The surface this nanobody covers is made of two helical stretches and their adjoining loops, with hydrophobic side chains on the helices and acidic ones in the loops. It belongs to an HPr family phosphocarrier protein from a Lachnospiraceae bacterium.

Target: MLKKTVTIGMANGLDANEIAVLVQKSCKYSASVHLQIGTKKVNAKSIMGMLNICEAKGTEITLICDGSDEEKALNDIAAYIESGK

Starting nanobody: QVQLQESGGGLVQPGGSLRLSCTASESDAIIASMGWYRQISGKERELVARIGRAGSRIDYSDSVKGRFTITRDNTKNTVYLQMNSLKRGDTAVYYCNANIVRRLRGYNIWGQGTQVTVSS

Co-folded model of the target and the binder:
């Protein structure tokens, strides 16, 4: 299991398009992927769960990856959240 | 297809108030954020206010902070903009916007616009 605190760097924050891309990226990995903001923890493979997290640019979130490809998942998803790329 | 129905625009004197509403039609799409943009004549469309699905993210442009309030009723798929202390500079076409997700793709959906005119 790997954890990393990331800051949302996307101009629109995590809104519809950004969340859709994030879910698609998360689903490519066998590792579990979760985002945590305060006490709220959400499965990043769940579109419904992620749409209840609509956070602005500059918000800090904790990325949690656990599984066989956890390092690859963490690096890819963290880079996306921080830059939108 | 999600469609947006706007209402509540009109003519008002400076210092007056208006309330805009925008209702999204039902569909297989999931509505993430909703909000209002405006286009002042001769200028590009600009954000006025935006609110997230859970109501936890509310963004206002600096020019309207303290005067406008955005709220959302998910049971009706409706967003409201309460505009108080209106100024002549608030005269614009106001467009409802919804960010939606359909089949893991994000889209921006726009209303046709409603005119708000602040004039004595």
């Amino acid at each position: 299991m790997l954890k990393k605190t990331v800051t949302i760097g996307m101009a629109n924050g995590l809104d519809a398009n950004e969340i859709a891309v994030l879910v698609q990226k998360s689903c490519k990995y066998s590792a579990s992927v979760h985002l945590q903001i305060g006490t709220k923890k959400v499965n990043a493979k769940s579109i419904m769960g992620m749409l209840n997290i609509c956070e602005a640019k500059g918000t800090e979130i904790t990325l949690i990856c656990d599984g066989s490809d956890e390092e690859k998942a963490l690096n890819d998803i963290a880079a996306y959240i921080e830059s939108g790329k | 297809q999600v469609q947006l129905q706007e209402s509540g625009g009109g003519l008002v004197q400076p210092g007056g108030s208006l309330r805009l509403s925008c209702t999204a039609s039902e569909s297989d799409a999931i509505i993430a954020s909703m909000g209002w943009y405006r286009q002042i004549s001769g200028k590009e469309r600009e954000l006025v206010a935006r609110i997230g699905r859970a109501g936890s993210r509310i963004d206002y442009s600096d020019s309207v902070k303290g005067r406008f309030t955005i709220t959302r009723d998910n049971t009706k798929n409706t967003v409201y903009l309460q505009m108080n202390s209106l100024k002549r500079g608030d005269t614009a076409v106001y467009y409802c916007n919804a960010n939606i997700v359909r089949r893991l793709r994000g889209y921006n959906i726009w209303g046709q616009g409603t005119q708000v005119t602040v004039s004595s």

Numbering runs sequentially along each chain, not by an antibody scheme. All structures and binding changes here are computed, not measured.

At the outset, binder R50 forms a salt bridge with target D15, while binder R57 hydrogen-bonds to the backbone of target N12 and E55. Binder I30, R53, V101 and L104 share the target's hydrophobic patch of I47, M48 and L51. Each candidate is built on the incumbent, the best design so far, and compared with it.

## Candidate 1

The N99→Q variant is predicted to bind about as well as the incumbent. Binder N99, in CDR3, rests against target D15 and A16. Glutamine keeps the amide on a longer arm, which may be why it is tolerated, though its pose is uncertain.

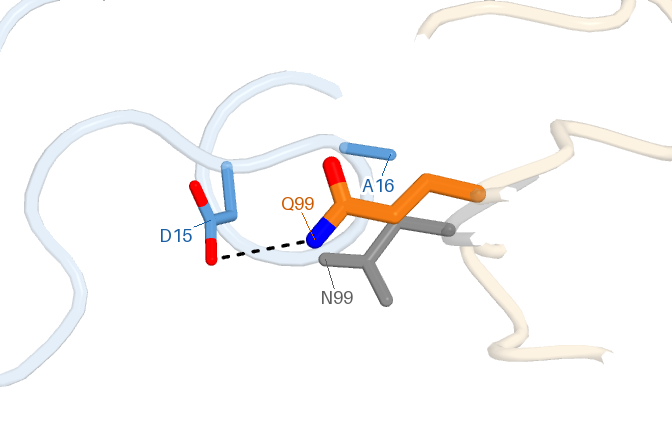
N99→Q beside target D15 and A16, with the old side chain gray, the new one orange and target residues blue. Here and below, any dashes link polar atoms that lie close in one sampled model; the text goes by what most predictions agree on, which may be fewer bonds.

## Candidate 2

From what the model says, N99→M with V101→D likely diminishes binding. Binder V101 sits against target A16, I47 and L51, an unwelcoming place for a carboxylate. But position 99 also loses its amide, and no reliable pose emerges to separate the effects.

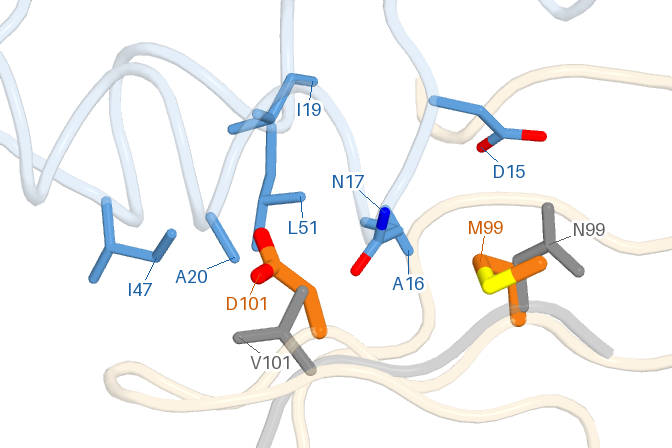
N99→M and V101→D laid onto the earlier pose, near target D15, A16, I47 and L51.

## Candidate 3

N99→H with L104→W appears to impair predicted binding. Binder L104 touches target Q24 and I47 and hydrogen-bonds to Q24 through its backbone. Either new ring could crowd the interface, but the variant cannot be placed confidently.

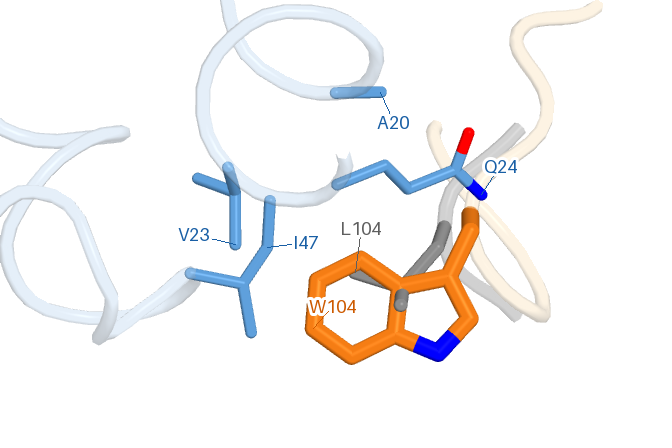
L104→W near target A20, V23, Q24 and I47.

## Candidate 4

The N99→V variant is a weaker binder than the incumbent in the model. Its pose is unresolved, but a branched, nonpolar side chain plausibly suits the neighborhood of target D15 less well than an amide.

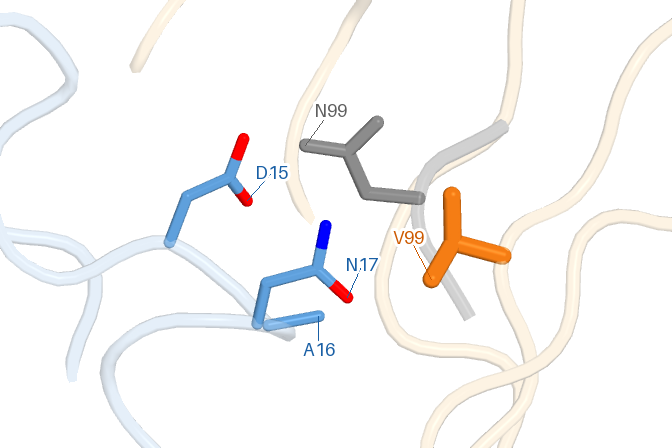
N99→V near target D15, A16 and N17.

## Candidate 5

R53→T likely diminishes binding, the model says. Binder R53, in CDR2, lies against target L51. Threonine may be too short to replace arginine's long aliphatic stem, though there is no dependable pose to check.

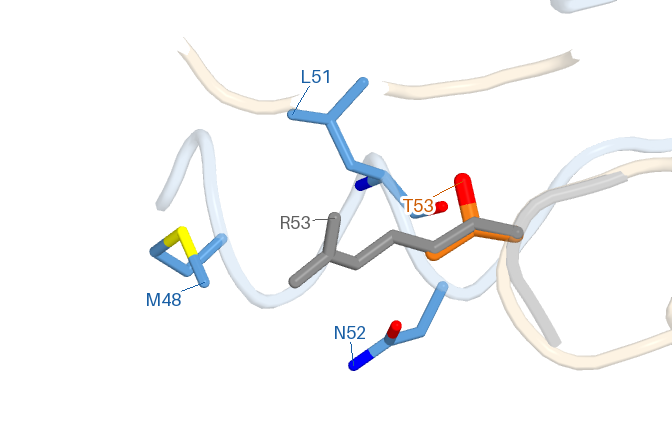
R53→T laid onto the earlier pose, near target M48, L51 and N52.

## Candidate 6

R105→V appears to have no real effect on computed binding. Binder R105 only grazes target A20, so there is probably little to lose. The valine's placement is uncertain.

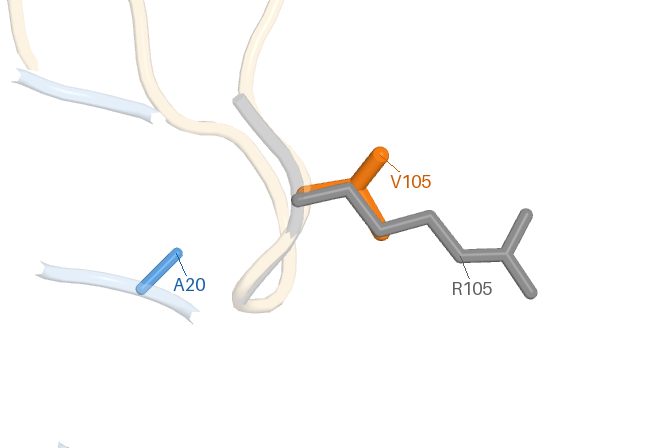
R105→V beside target A20.

## Candidate 7

The G106→K variant is predicted to be weaker than the incumbent. Binder G106 skims target A16, N17 and A20. Lysine may lack room against this helix, or CDR3 may need glycine's flexibility; the modelled pose is too doubtful to say.

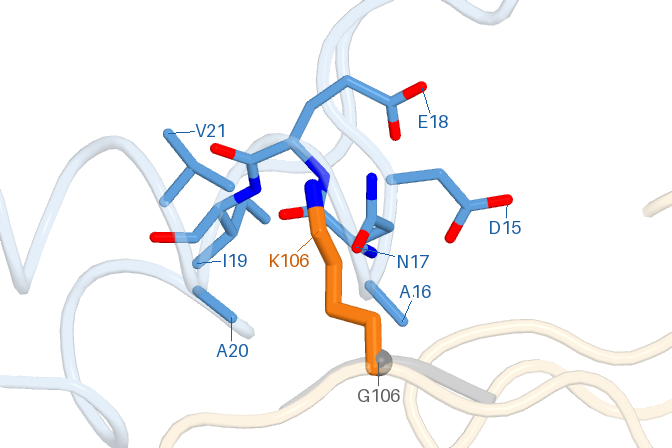
G106→K laid onto the earlier pose, near target A16, N17 and A20.

## Candidate 8

By the model's account, S33→R with R105→I likely leaves binding about the same. Binder S33, in CDR1, hydrogen-bonds to target D15. Arginine could in principle pair with that acid, but no well-defined pose shows it doing so.

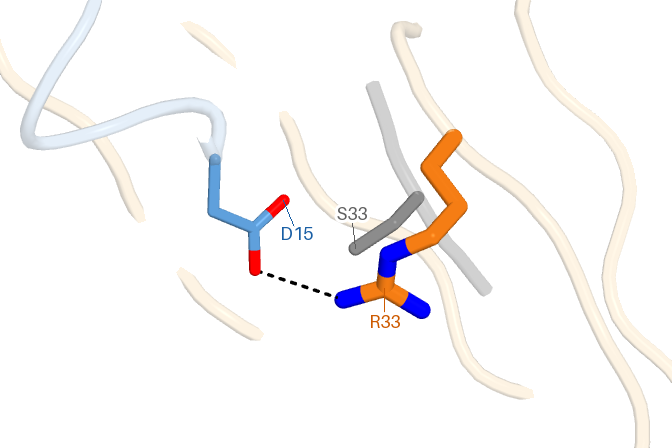
S33→R beside target D15.

## Candidate 9

G52→N with R103→N appears to impair modelled binding. Binder G52 just brushes target C54, and binder R103 has no stable contact. With the variant's pose unsettled, the contacts don't explain the loss.

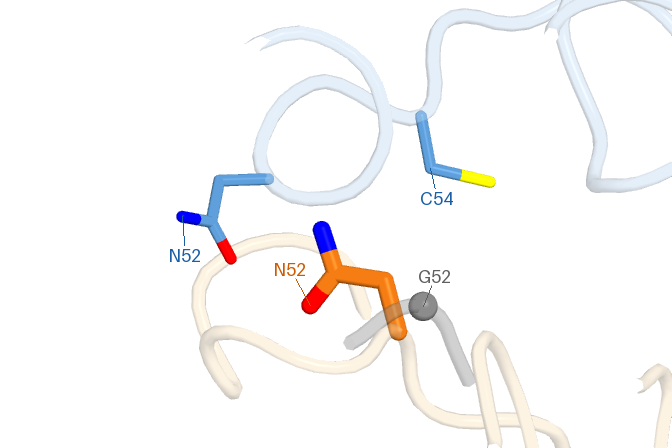
Binder G52→N near the target's N52 and C54.

## Candidate 10

The variant with S33→L and S56→T is predicted to be a far stronger binder than the incumbent. Binder L33 packs against target D15, giving up serine's hydrogen bond. In CDR2, position 56 trades a glancing contact with target E55 for one with K40, and binder V101 loses touch with target L51.

Leucine may fill the space beside D15 better, but these modest shifts don't explain so large a gain, and neither mutation is tested alone. Both carry forward in the new incumbent.

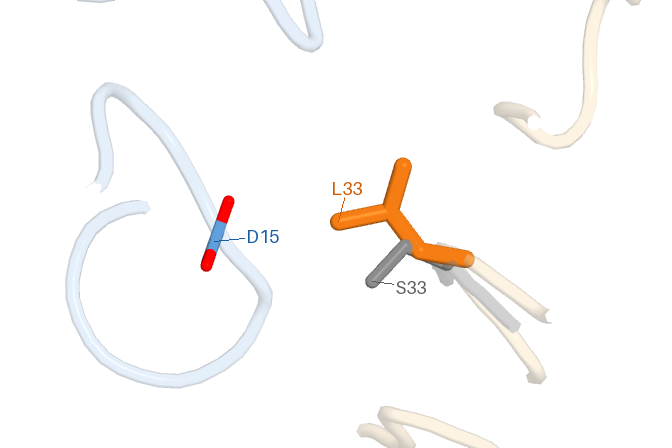
S33→L beside target D15.

## Candidate 11

From what the model says, N99→K likely diminishes binding sharply. In this incumbent, binder N99 hydrogen-bonds to the backbone of target A16 as well as touching D15 and A16. Lysine yields no trustworthy pose; a long, charged side chain may fit poorly here even with an acid nearby.

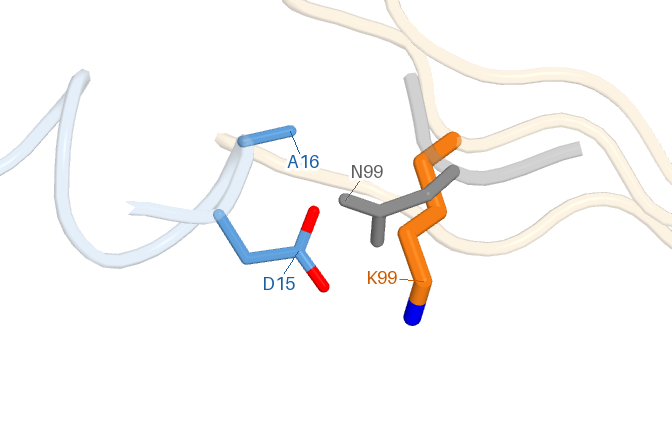
N99→K beside target D15 and A16.

## Candidate 12

N99→E appears to impair predicted binding severely. The pose is again uncertain, and repulsion from target D15 is plausible. Since lysine also fares badly, the site may dislike charge of either sign.

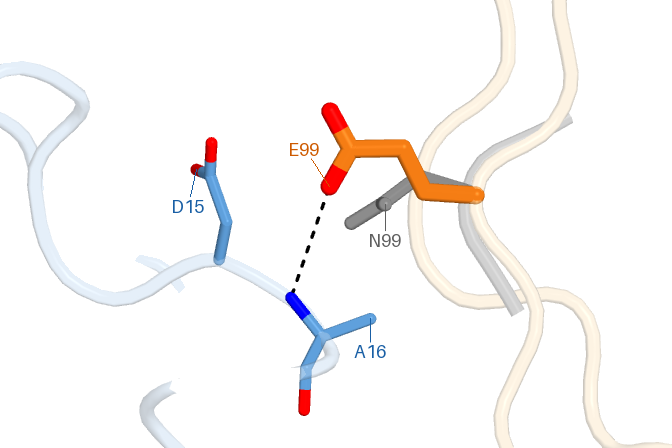
N99→E beside target D15 and A16.

## Candidate 13

The variant with L104→D and N108→D is about level with the incumbent in computed binding. Binder D104 loses leucine's packing on target Q24 and I47 but keeps the backbone hydrogen bond to Q24. Position 108 makes no lasting contact either way. This suggests that the main chain matters more than the side chain at 104.

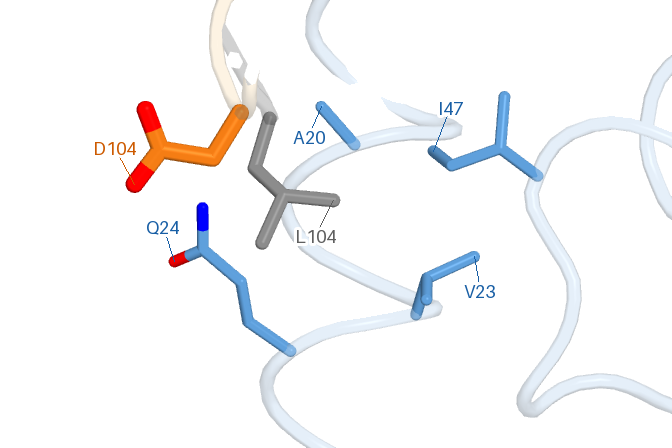
L104→D near target A20, V23, Q24 and I47.

## Candidate 14

N99→S likely has little effect on binding, according to the model. Serine gives up asparagine's packing and its bond to the target A16 backbone, but hydrogen-bonds to target D15. One neutral polar contact seems to substitute for another.

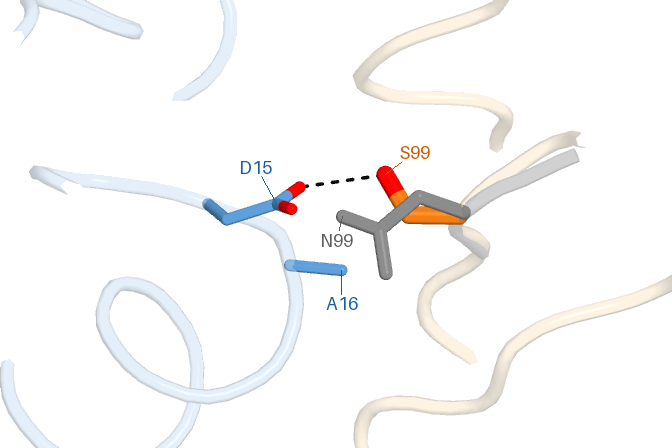
N99→S beside target D15 and A16.

## Candidate 15

I100→V appears to leave predicted binding essentially unchanged. Either residue at this CDR3 position makes only marginal contact with target A16, so the missing carbon probably costs little.

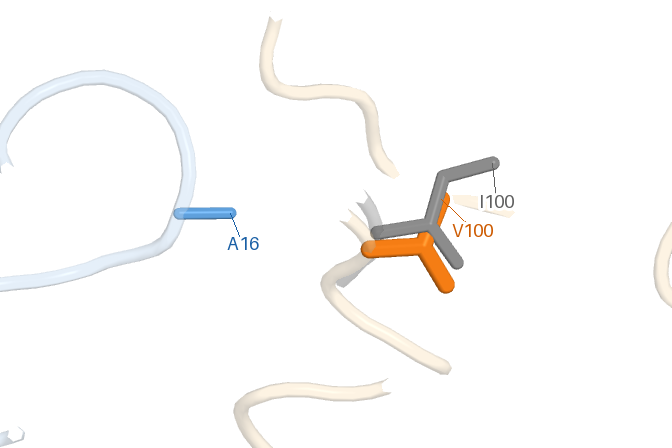
I100→V beside target A16.

## Candidate 16

The variant with D28→N and N99→E is modelled as far weaker than the incumbent. Binder D28 has no persistent target contact, and the variant has no clear pose. N99→E alone gives a similarly large drop, so it is the probable cause.

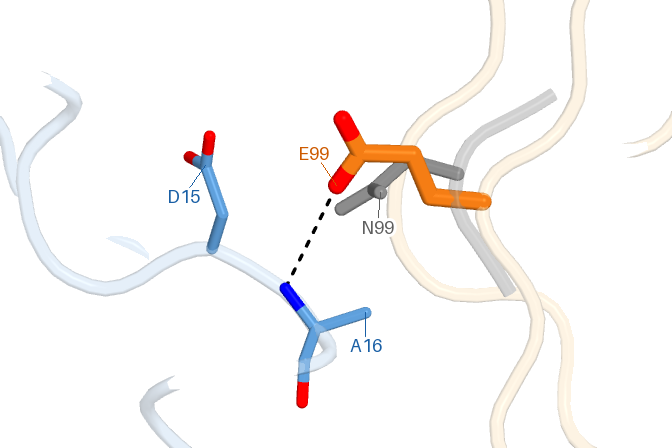
N99→E near target D15 and A16.

## Candidate 17

From what the model says, I30→L with G52→N likely enhances binding. Binder L30, in CDR1, keeps isoleucine's contacts with target M48 and L51 and adds I47. Binder N52 hydrogen-bonds to target E55 and the C54 backbone, where glycine made no steady contact. Binder T56 also gains a hydrogen bond to E55.

Fuller coverage of the hydrophobic patch and a firmer hold on the loop could both contribute. This becomes the incumbent, with both mutations retained.

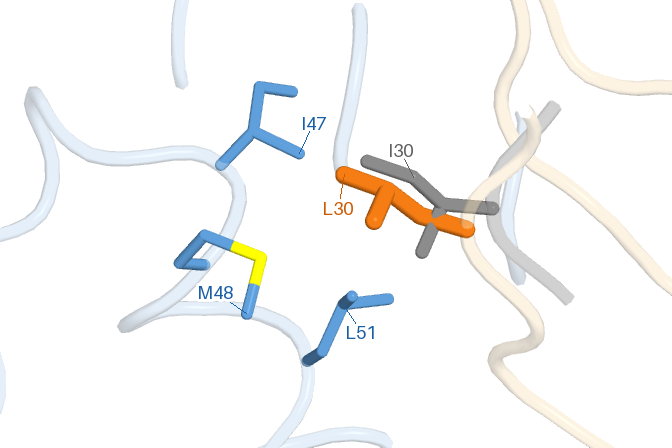
I30→L beside target I47, M48 and L51.

## Candidate 18

R103→N appears to improve predicted binding, and it is kept. Neither side chain at this CDR3 position holds a contact with the target, although binder L33 now also packs against target C54. Any benefit is presumably indirect. G52→N and R103→N together weaken predicted binding in the starting design, so their value seems to depend on the surrounding mutations.

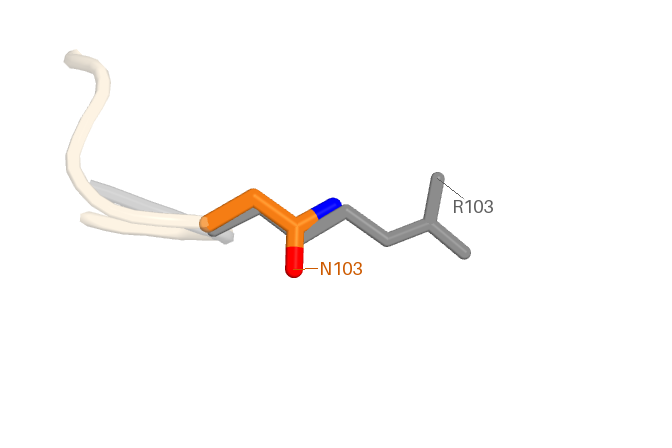
R103→N, with no target residue close enough to be drawn.

## The resulting design

The best design overall is candidate 18, carrying I30→L, S33→L, G52→N, S56→T and R103→N. It is predicted to bind far better than the start, with a confidently modelled interface.

Final nanobody: QVQLQESGGGLVQPGGSLRLSCTASESDALIALMGWYRQISGKERELVARINRAGTRIDYSDSVKGRFTITRDNTKNTVYLQMNSLKRGDTAVYYCNANIVRNLRGYNIWGQGTQVTVSS

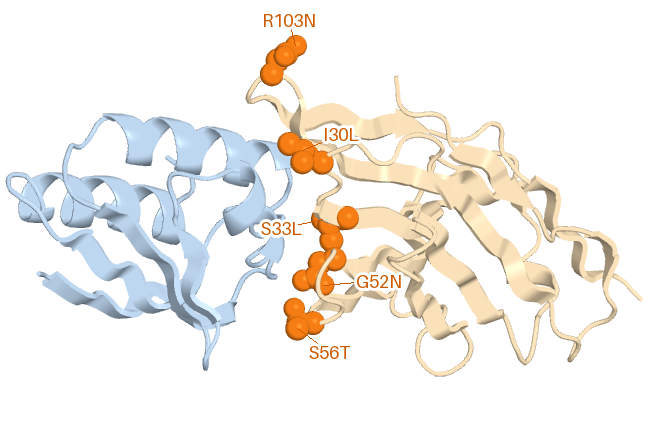
The final complex, target pale blue and binder pale orange, with side chains that differ from the start as orange spheres.

## What this target wants

The predictions favor nonpolar cover over target I47, M48 and L51, supplied by binder L30, V101 and the long side chain of R53. Target D15 takes salt bridges from binder R50 and R57, both left untested by mutation, with binder L33 packed alongside. The target loop at C54 and E55 suits hydrogen-bonding partners, here binder N52, T56 and R57.

Beside target A16, the predictions favor a neutral polar residue at binder position 99: asparagine, with serine or glutamine tolerated. Position 104 seems to need mainly its backbone bond to target Q24. Asparagine is preferred to arginine at 103 in the final background, while 100 and 105 accept the changes tried.

The clearest things to avoid are lysine or glutamate at 99, followed by valine there, threonine at 53 and lysine at 106. Aspartate at 101 and tryptophan at 104 are suspect, but each is seen only alongside another mutation.